Researcher: The target is adenylate kinase from Candidatus Pacearchaeota: MDKYRAIVIFGPPGSGKGTQAKLFPKRYVHFSTGEMCRNVDTSTNLGKRIRERIDAGNLISDGMIVDLLKQNLKKSIESGGYDPNEQIILLDGIPRNPEQAVMISSFIDITAVISLEIPDEEIVKRLLKRAKIEGRPDDASEDIIRNRIKIYNQQTHEVLEMYLGSVIKINGLGTVEEVSARIFSSFSKKSSH

The starting minibinder is: MKTKYEKYFEEFRKLLFKLIKKELPDKSDEEIKQLARQFAAEEQYNDDDYIYDKLKEFIEKNR

Predicted complex (target, then binder):
Amino acid sequence: MDKYRAIVIFGPPGSGKGTQAKLFPKRYVHFSTGEMCRNVDTSTNLGKRIRERIDAGNLISDGMIVDLLKQNLKKSIESGGYDPNEQIILLDGIPRNPEQAVMISSFIDITAVISLEIPDEEIVKRLLKRAKIEGRPDDASEDIIRNRIKIYNQQTHEVLEMYLGSVIKINGLGTVEEVSARIFSSFSKKSSH
Amino acid sequence: MKTKYEKYFEEFRKLLFKLIKKELPDKSDEEIKQLARQFAAEEQYNDDDYIYDKLKEFIEKNR
């Protein structure tokens, strides 16, 4: 019956979303689907099934990723890493579509959605520079980056429409400190309404 | 047959196929197709900034 309190952070590739998540106060506990998938516990039936699907080259279903989130929340509560009475979940990488948003709403109460906004061409520039591509040897690398941006934009568009009144759009350009300040300044403004 | 997400993810696998084939030209198309599927599935929920670095590492592992 009681739902876990959460906020969601969205950011395209190249946004520094992970860096920003680390700057959140201790009141927030970060749960990342990317990290959960990388660290999947194959001693569990669910974890074994997920690993087998990935190894076969198959996508993880919406039900599987939601069940993985539940398993990680339970494990974190049991270990003392997350105290639902005192702390708020910072969700990263979920929900990615309306189906997932509906599924998690049965046990998570999302009260704010932070969306880091960066122009697509800036993302391409950052990701090519990070990959240390000299800009000439492989057009397919830029195509992959642009495809990943397309996937992100499609996923985010559909999900943000479900949370319109709770969305806080943050200009993701600038230093780590400037972006962090914008995020927390936005919380002050929202709490005053 | 397909949502926009499924279409873009299928495009992702096709782009991976082209890049992997260029780097591993002596592997069969079937092997390269499976490698592209494996990488795409591994990275399905990965939003970090290192996807090209991870692809390079994956290709070297399968050379």

Modeller: Nothing here has been measured, and all structures and effects on binding are computed predictions.

Researcher: What does Ala41→Met + Asp47→Glu + Tyr50→Lys do to the binder?

Modeller: The mutant is predicted to be damaging, so the starting design remains the baseline. Met41 reaches further, to the target's Asn58 and Leu59, and Glu47 keeps the salt bridges to target Lys17 and Arg96. Tyr50, however, rests against target Arg130 and hydrogen-bonds to it, whereas Lys50 hardly meets it. A positive charge beside that arginine is a plausible cost, though the mutations cannot be judged separately.

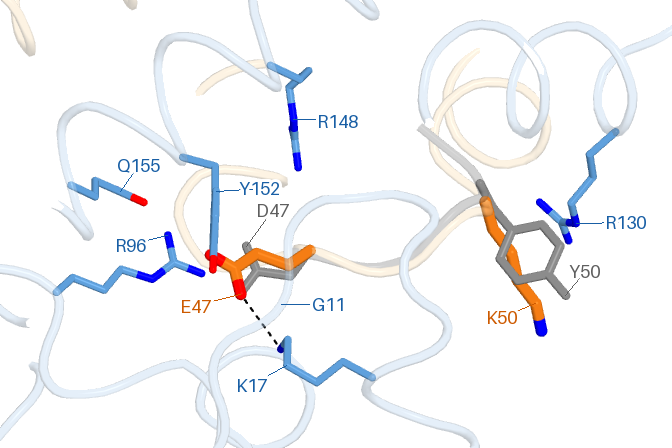
Asp47→Glu and Tyr50→Lys near target Lys17, Arg96 and Arg130, with old side chains in gray, new ones in orange and target residues in blue. Dashes in these pictures mark polar contacts in a single prediction; the text follows the consensus of the predictions, so the two can differ.

Researcher: What about Tyr52→Phe, in the binder's third helix?

Modeller: This is predicted to be advantageous, and it becomes the baseline. Both rings touch the target's Ala131 and Ser141, but phenylalanine trades target Ile133 for Ile144 and Ile145. Dropping the hydroxyl probably suits this largely nonpolar patch. Nearby, binder Asp53 gains a salt bridge to target Arg130, while binder Asp49 and Tyr50 lose their polar links to it.

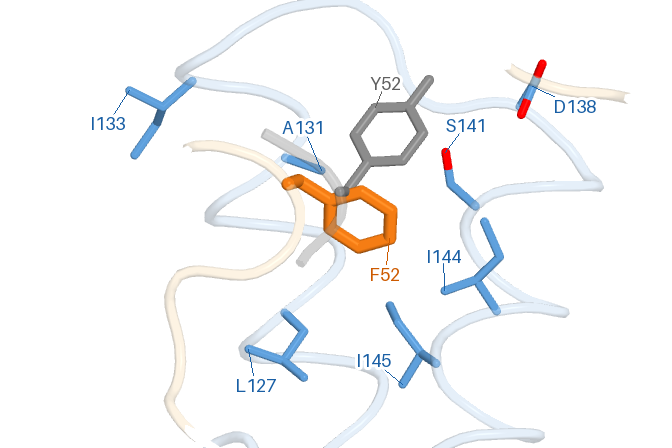
Tyr52→Phe among target Ala131, Ile133, Ser141, Ile144 and Ile145.

Researcher: And Leu16→Ile, in the first helix?

Modeller: It is predicted to be tolerated, leaving the baseline unchanged. Leucine only grazes the target's Ile144, and isoleucine sits more firmly against it. That extra contact between similar hydrophobic side chains brings no evident gain.

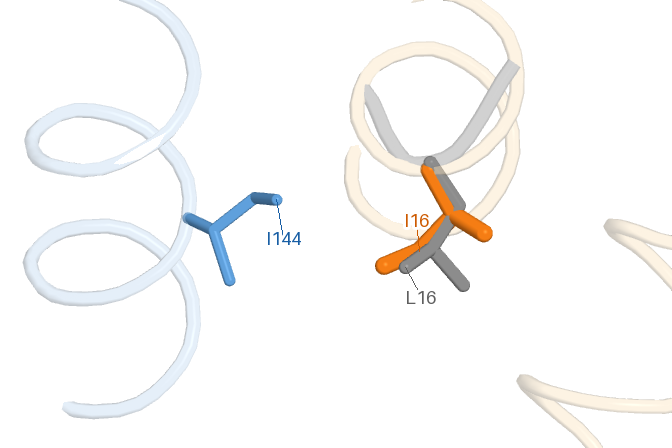
Leu16→Ile beside target Ile144.

Researcher: How does Tyr5→Phe + Tyr8→Gly + Asp53→Glu fare?

Modeller: The combination is predicted to be tolerated, but is not carried forward. Phe5 lies against target Gln154 and Gln155 instead of Ile151 and Gln155. Gly8 keeps the backbone hydrogen bond to target Asn147 but gives up the ring's contacts with Lys150, Ile151 and Gln154. Glu53 loses the salt bridge to target Arg130, yet also escapes the like charge of Glu134, and binder Tyr50 regains its bond to Arg130. Gains and losses may be cancelling.

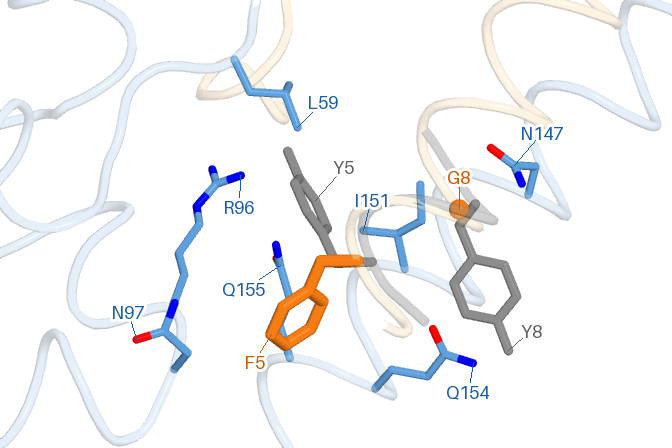
Tyr5→Phe and Tyr8→Gly near target Asn147, Ile151, Gln154 and Gln155.

Researcher: What happens with Phe52→Leu?

Modeller: Leucine is predicted to be tolerated, and the baseline keeps phenylalanine. It still meets the target's Ala131, Ser141 and Ile145, though no longer Ile144. This suggests that the patch favors a nonpolar side chain without requiring an aromatic one.

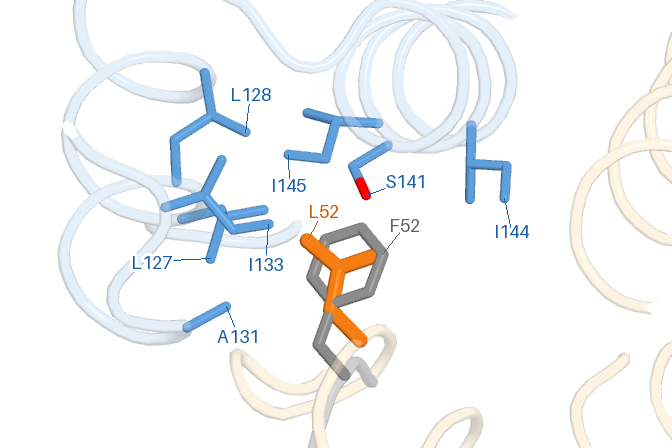
Phe52→Leu among target Ala131, Ser141, Ile144 and Ile145.

Researcher: And Phe12→Tyr + Leu19→Pro + Ile51→Val?

Modeller: Together they are predicted to be tolerated, so the baseline stands. Tyr12 stays against target Arg148 and exchanges Ile144 for Asn147. Pro19, like the leucine, only brushes the target, and the shorter Val51 loses contact with Arg148. Proline usually strains a helix, and the contacts don't explain why no penalty appears.

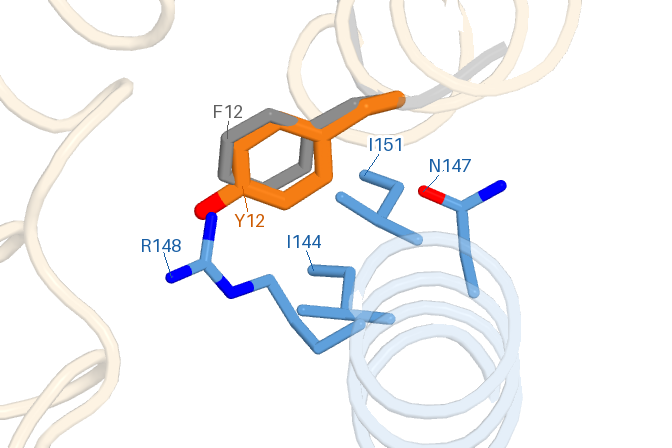
Phe12→Tyr near target Ile144, Asn147 and Arg148.

Researcher: What comes of Glu11→Gln + Phe12→Leu + Asn46→Ser?

Modeller: This mutant is predicted to be tolerated and is not adopted. Position 11 has only faint contacts before and after, and Leu12 keeps target Arg148 while losing Ile144. Ser46 lacks the backbone hydrogen bond that Asn46 makes to Arg148, and binder Asp47 loses its salt bridge to target Arg96. New contacts from binder Phe9 to target Ile151, and from binder Asp48 to target Pro13 and Arg148, may compensate.

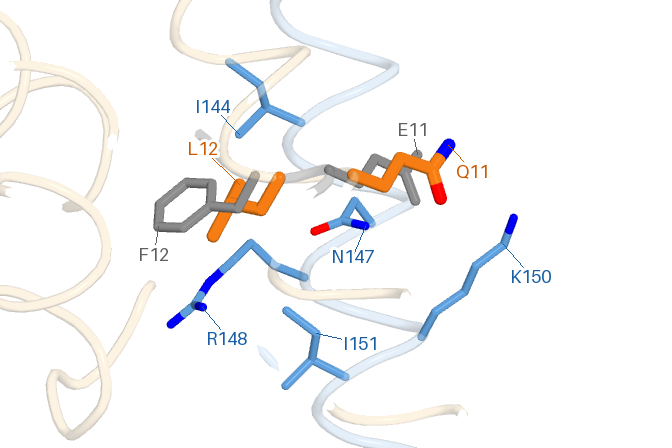
Phe12→Leu and Glu11→Gln near target Ile144, Asn147, Arg148 and Lys150.

Researcher: What about Tyr5→Phe + Leu19→Ile + Glu23→Asp?

Modeller: These first-helix mutations are predicted to be advantageous, and all join the baseline. Phe5 keeps the tyrosine's contacts with target Ile151 and Gln155. Ile19 settles against target Ala140 and Ile144, which leucine merely skims. Asp23 forms a salt bridge with target Arg136, where glutamate has no lasting contact. Closer hydrophobic packing and the new charge pair could both help, but no mutation can be credited alone.

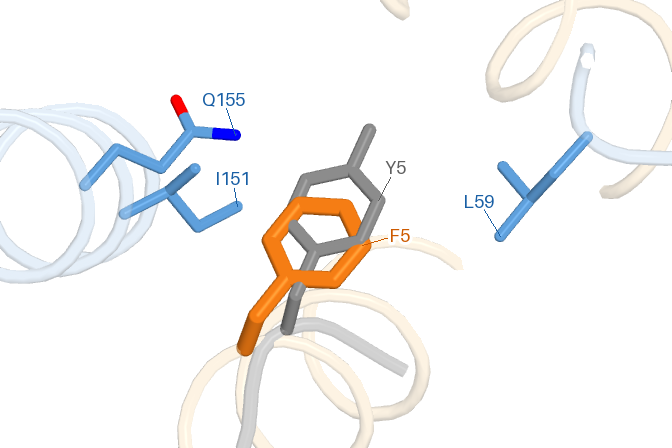
Tyr5→Phe beside target Leu59, Ile151 and Gln155.

Researcher: How does Lys4→Glu + Tyr8→Met + Asn46→Gly compare?

Modeller: It is predicted to be tolerated, with no change of baseline. Glu4 largely lets go of target Gln154, while Met8 preserves the tyrosine's contacts with target Asn147, Lys150, Ile151 and Gln154. A long nonpolar chain seems able to stand in for the ring. Gly46 loses the backbone bond to target Arg148, perhaps offset by a new salt bridge from binder Asp48 to that arginine.

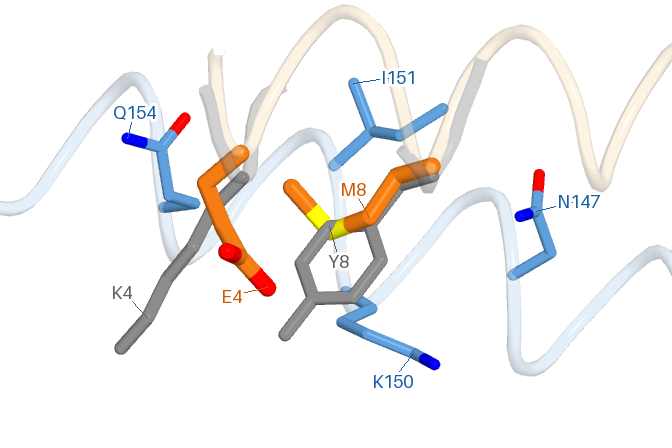
Tyr8→Met and Lys4→Glu near target Asn147, Lys150, Ile151 and Gln154.

Researcher: And Tyr8→Gly on its own?

Modeller: Alone it is predicted to be damaging, so Tyr8 stays. The backbone bond to target Asn147 survives, but nothing is left to cover Lys150, Ile151 and Gln154, and glycine also tends to weaken helices. Binder Tyr45 loses contact with target Ile60 too. The same mutation is tolerated in the earlier combination, so its companions or the different baseline may mask the cost there.

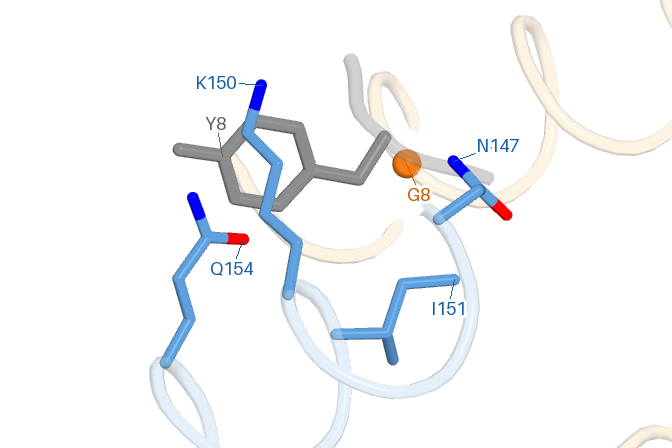
Tyr8→Gly facing target Asn147, Lys150, Ile151 and Gln154.

Researcher: What does Ile51→Phe do?

Modeller: The larger side chain is predicted to be tolerated, and the baseline retains isoleucine. Its contact shifts from target Arg148 to Ile144, which binder Phe12 and Leu16 now also touch, while binder Glu11 loses a salt bridge to target Lys150. It looks like an even exchange.

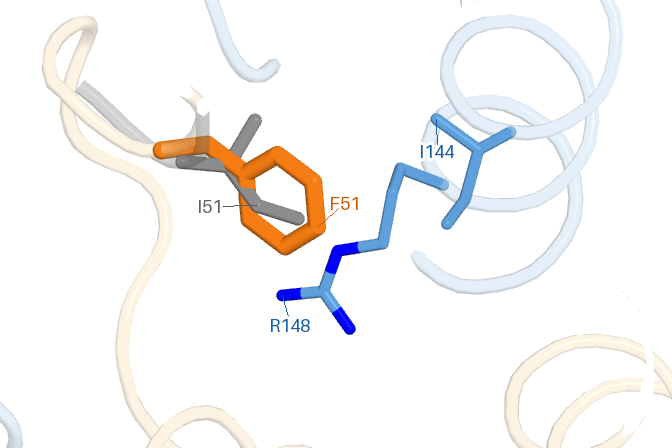
Ile51→Phe near target Ile144 and Arg148.

Researcher: And Glu11→Lys + Arg13→Gln + Tyr50→Arg?

Modeller: This set is predicted to be damaging and is discarded. In the current baseline, Glu11 hydrogen-bonds to target Asn147 and pairs with Lys150, whereas Lys11 puts a like charge beside that lysine. Arg50 similarly replaces a ring lying against target Arg130 with a competing positive charge. Position 13 has little contact either way. Repulsion is a likely explanation, although neither charge change is isolated.

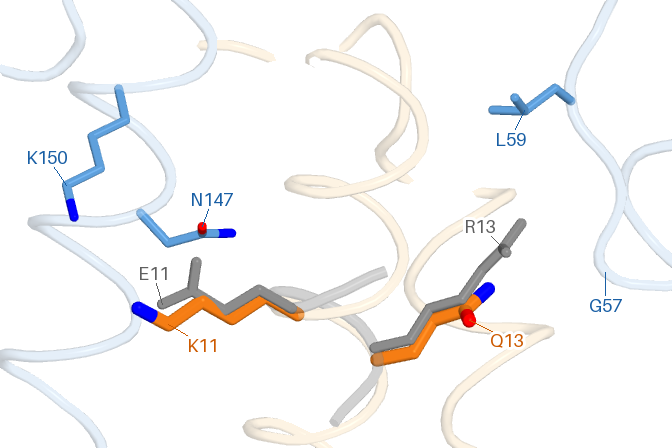
Glu11→Lys and Arg13→Gln near target Gly57, Leu59, Asn147 and Lys150.

Researcher: What about Lys54→Asp?

Modeller: The reversal is predicted to be tolerated, and the baseline holds. It removes a positive charge near target Arg38, which then pairs with binder Asp48, while Asp54 itself has no stable contact. Relieving a like-charge pair apparently does not always pay.

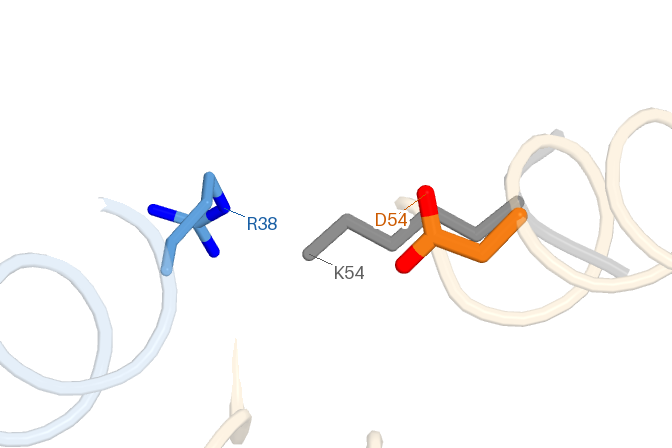
Lys54→Asp near target Arg38.

Researcher: How does Lys4→Met + Arg37→Ala + Asp53→Tyr turn out?

Modeller: These are predicted to be tolerated, without displacing the baseline. Met4 touches target Gln154 as lysine does. Ala37, in the second helix, still meets target Gly57 but loses the arginine's hydrogen bonds to Gly57 and Asn58. Tyr53 gives up the salt bridge to target Arg130, but replaces a like-charge encounter with Glu134 by a backbone hydrogen bond. Neither Arg37 nor Asp53 appears essential in this combination.

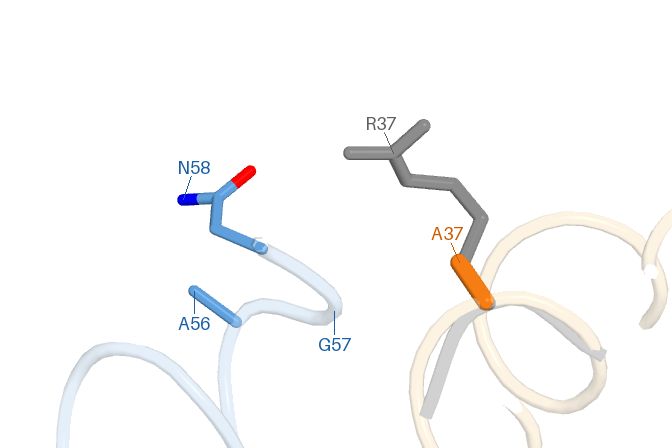
Arg37→Ala beside target Ala56, Gly57 and Asn58.

Researcher: And Gln44→Leu?

Modeller: Leucine is predicted to be tolerated here, so the baseline keeps glutamine. Contact with target Leu59 and the backbone bond to Arg96 persist. Leucine cannot hydrogen-bond to the backbone of target Ile60 as glutamine does, but binder Tyr45 picks up such a bond, which may cover the loss.

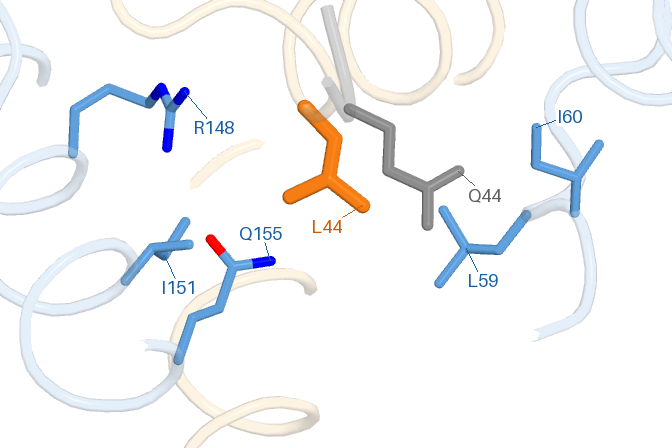
Gln44→Leu near target Leu59 and Ile60.

Researcher: Which design comes out best overall?

Modeller: The one carrying Tyr5→Phe + Leu19→Ile + Glu23→Asp + Tyr52→Phe. It is predicted to be far better than the start, with a confidently modelled interface.

Its sequence is: MKTKFEKYFEEFRKLLFKIIKKDLPDKSDEEIKQLARQFAAEEQYNDDDYIFDKLKEFIEKNR

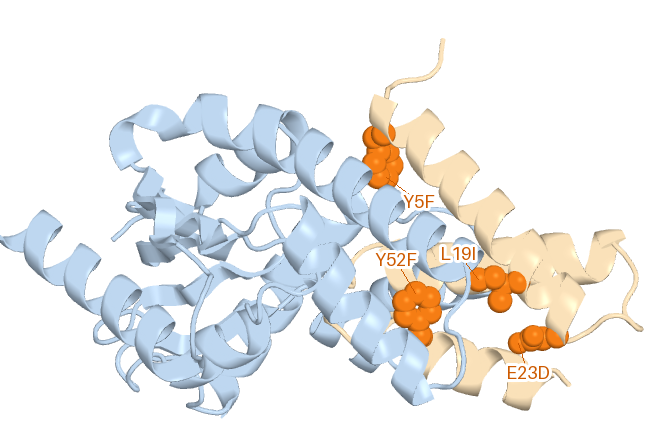
The whole final complex, with the target in pale blue, the binder in pale orange and side chains that differ from the start as orange spheres.

Researcher: What does this target want from a binder?

Modeller: The predictions favor nonpolar contact along the target's helix from Ala140 to Gln155. Binder position 52 suits phenylalanine or leucine near Ile145, and position 8 suits a substantial side chain, such as tyrosine or methionine, over Ile151. Phe5 and Ile19 flank this contact and are favored as a group with Asp23, which pairs with target Arg136.

In the binder's loop, Tyr45 nestles among target Thr33, Cys37, Ile60, Ile65 and Arg96, and Asp47 pairs with target Lys17 and Arg96. Both look central in the models, though Tyr45 is never varied and position 47 is only ever acidic. Binder positions 16, 44, 51 and 54 accept the alternatives tried.

The predictions argue against stripping position 8 to glycine. More tentatively, since the evidence comes from combined mutations, they favor keeping Glu11 and Tyr50 and avoiding positive charges there, opposite the target's Lys150 and Arg130.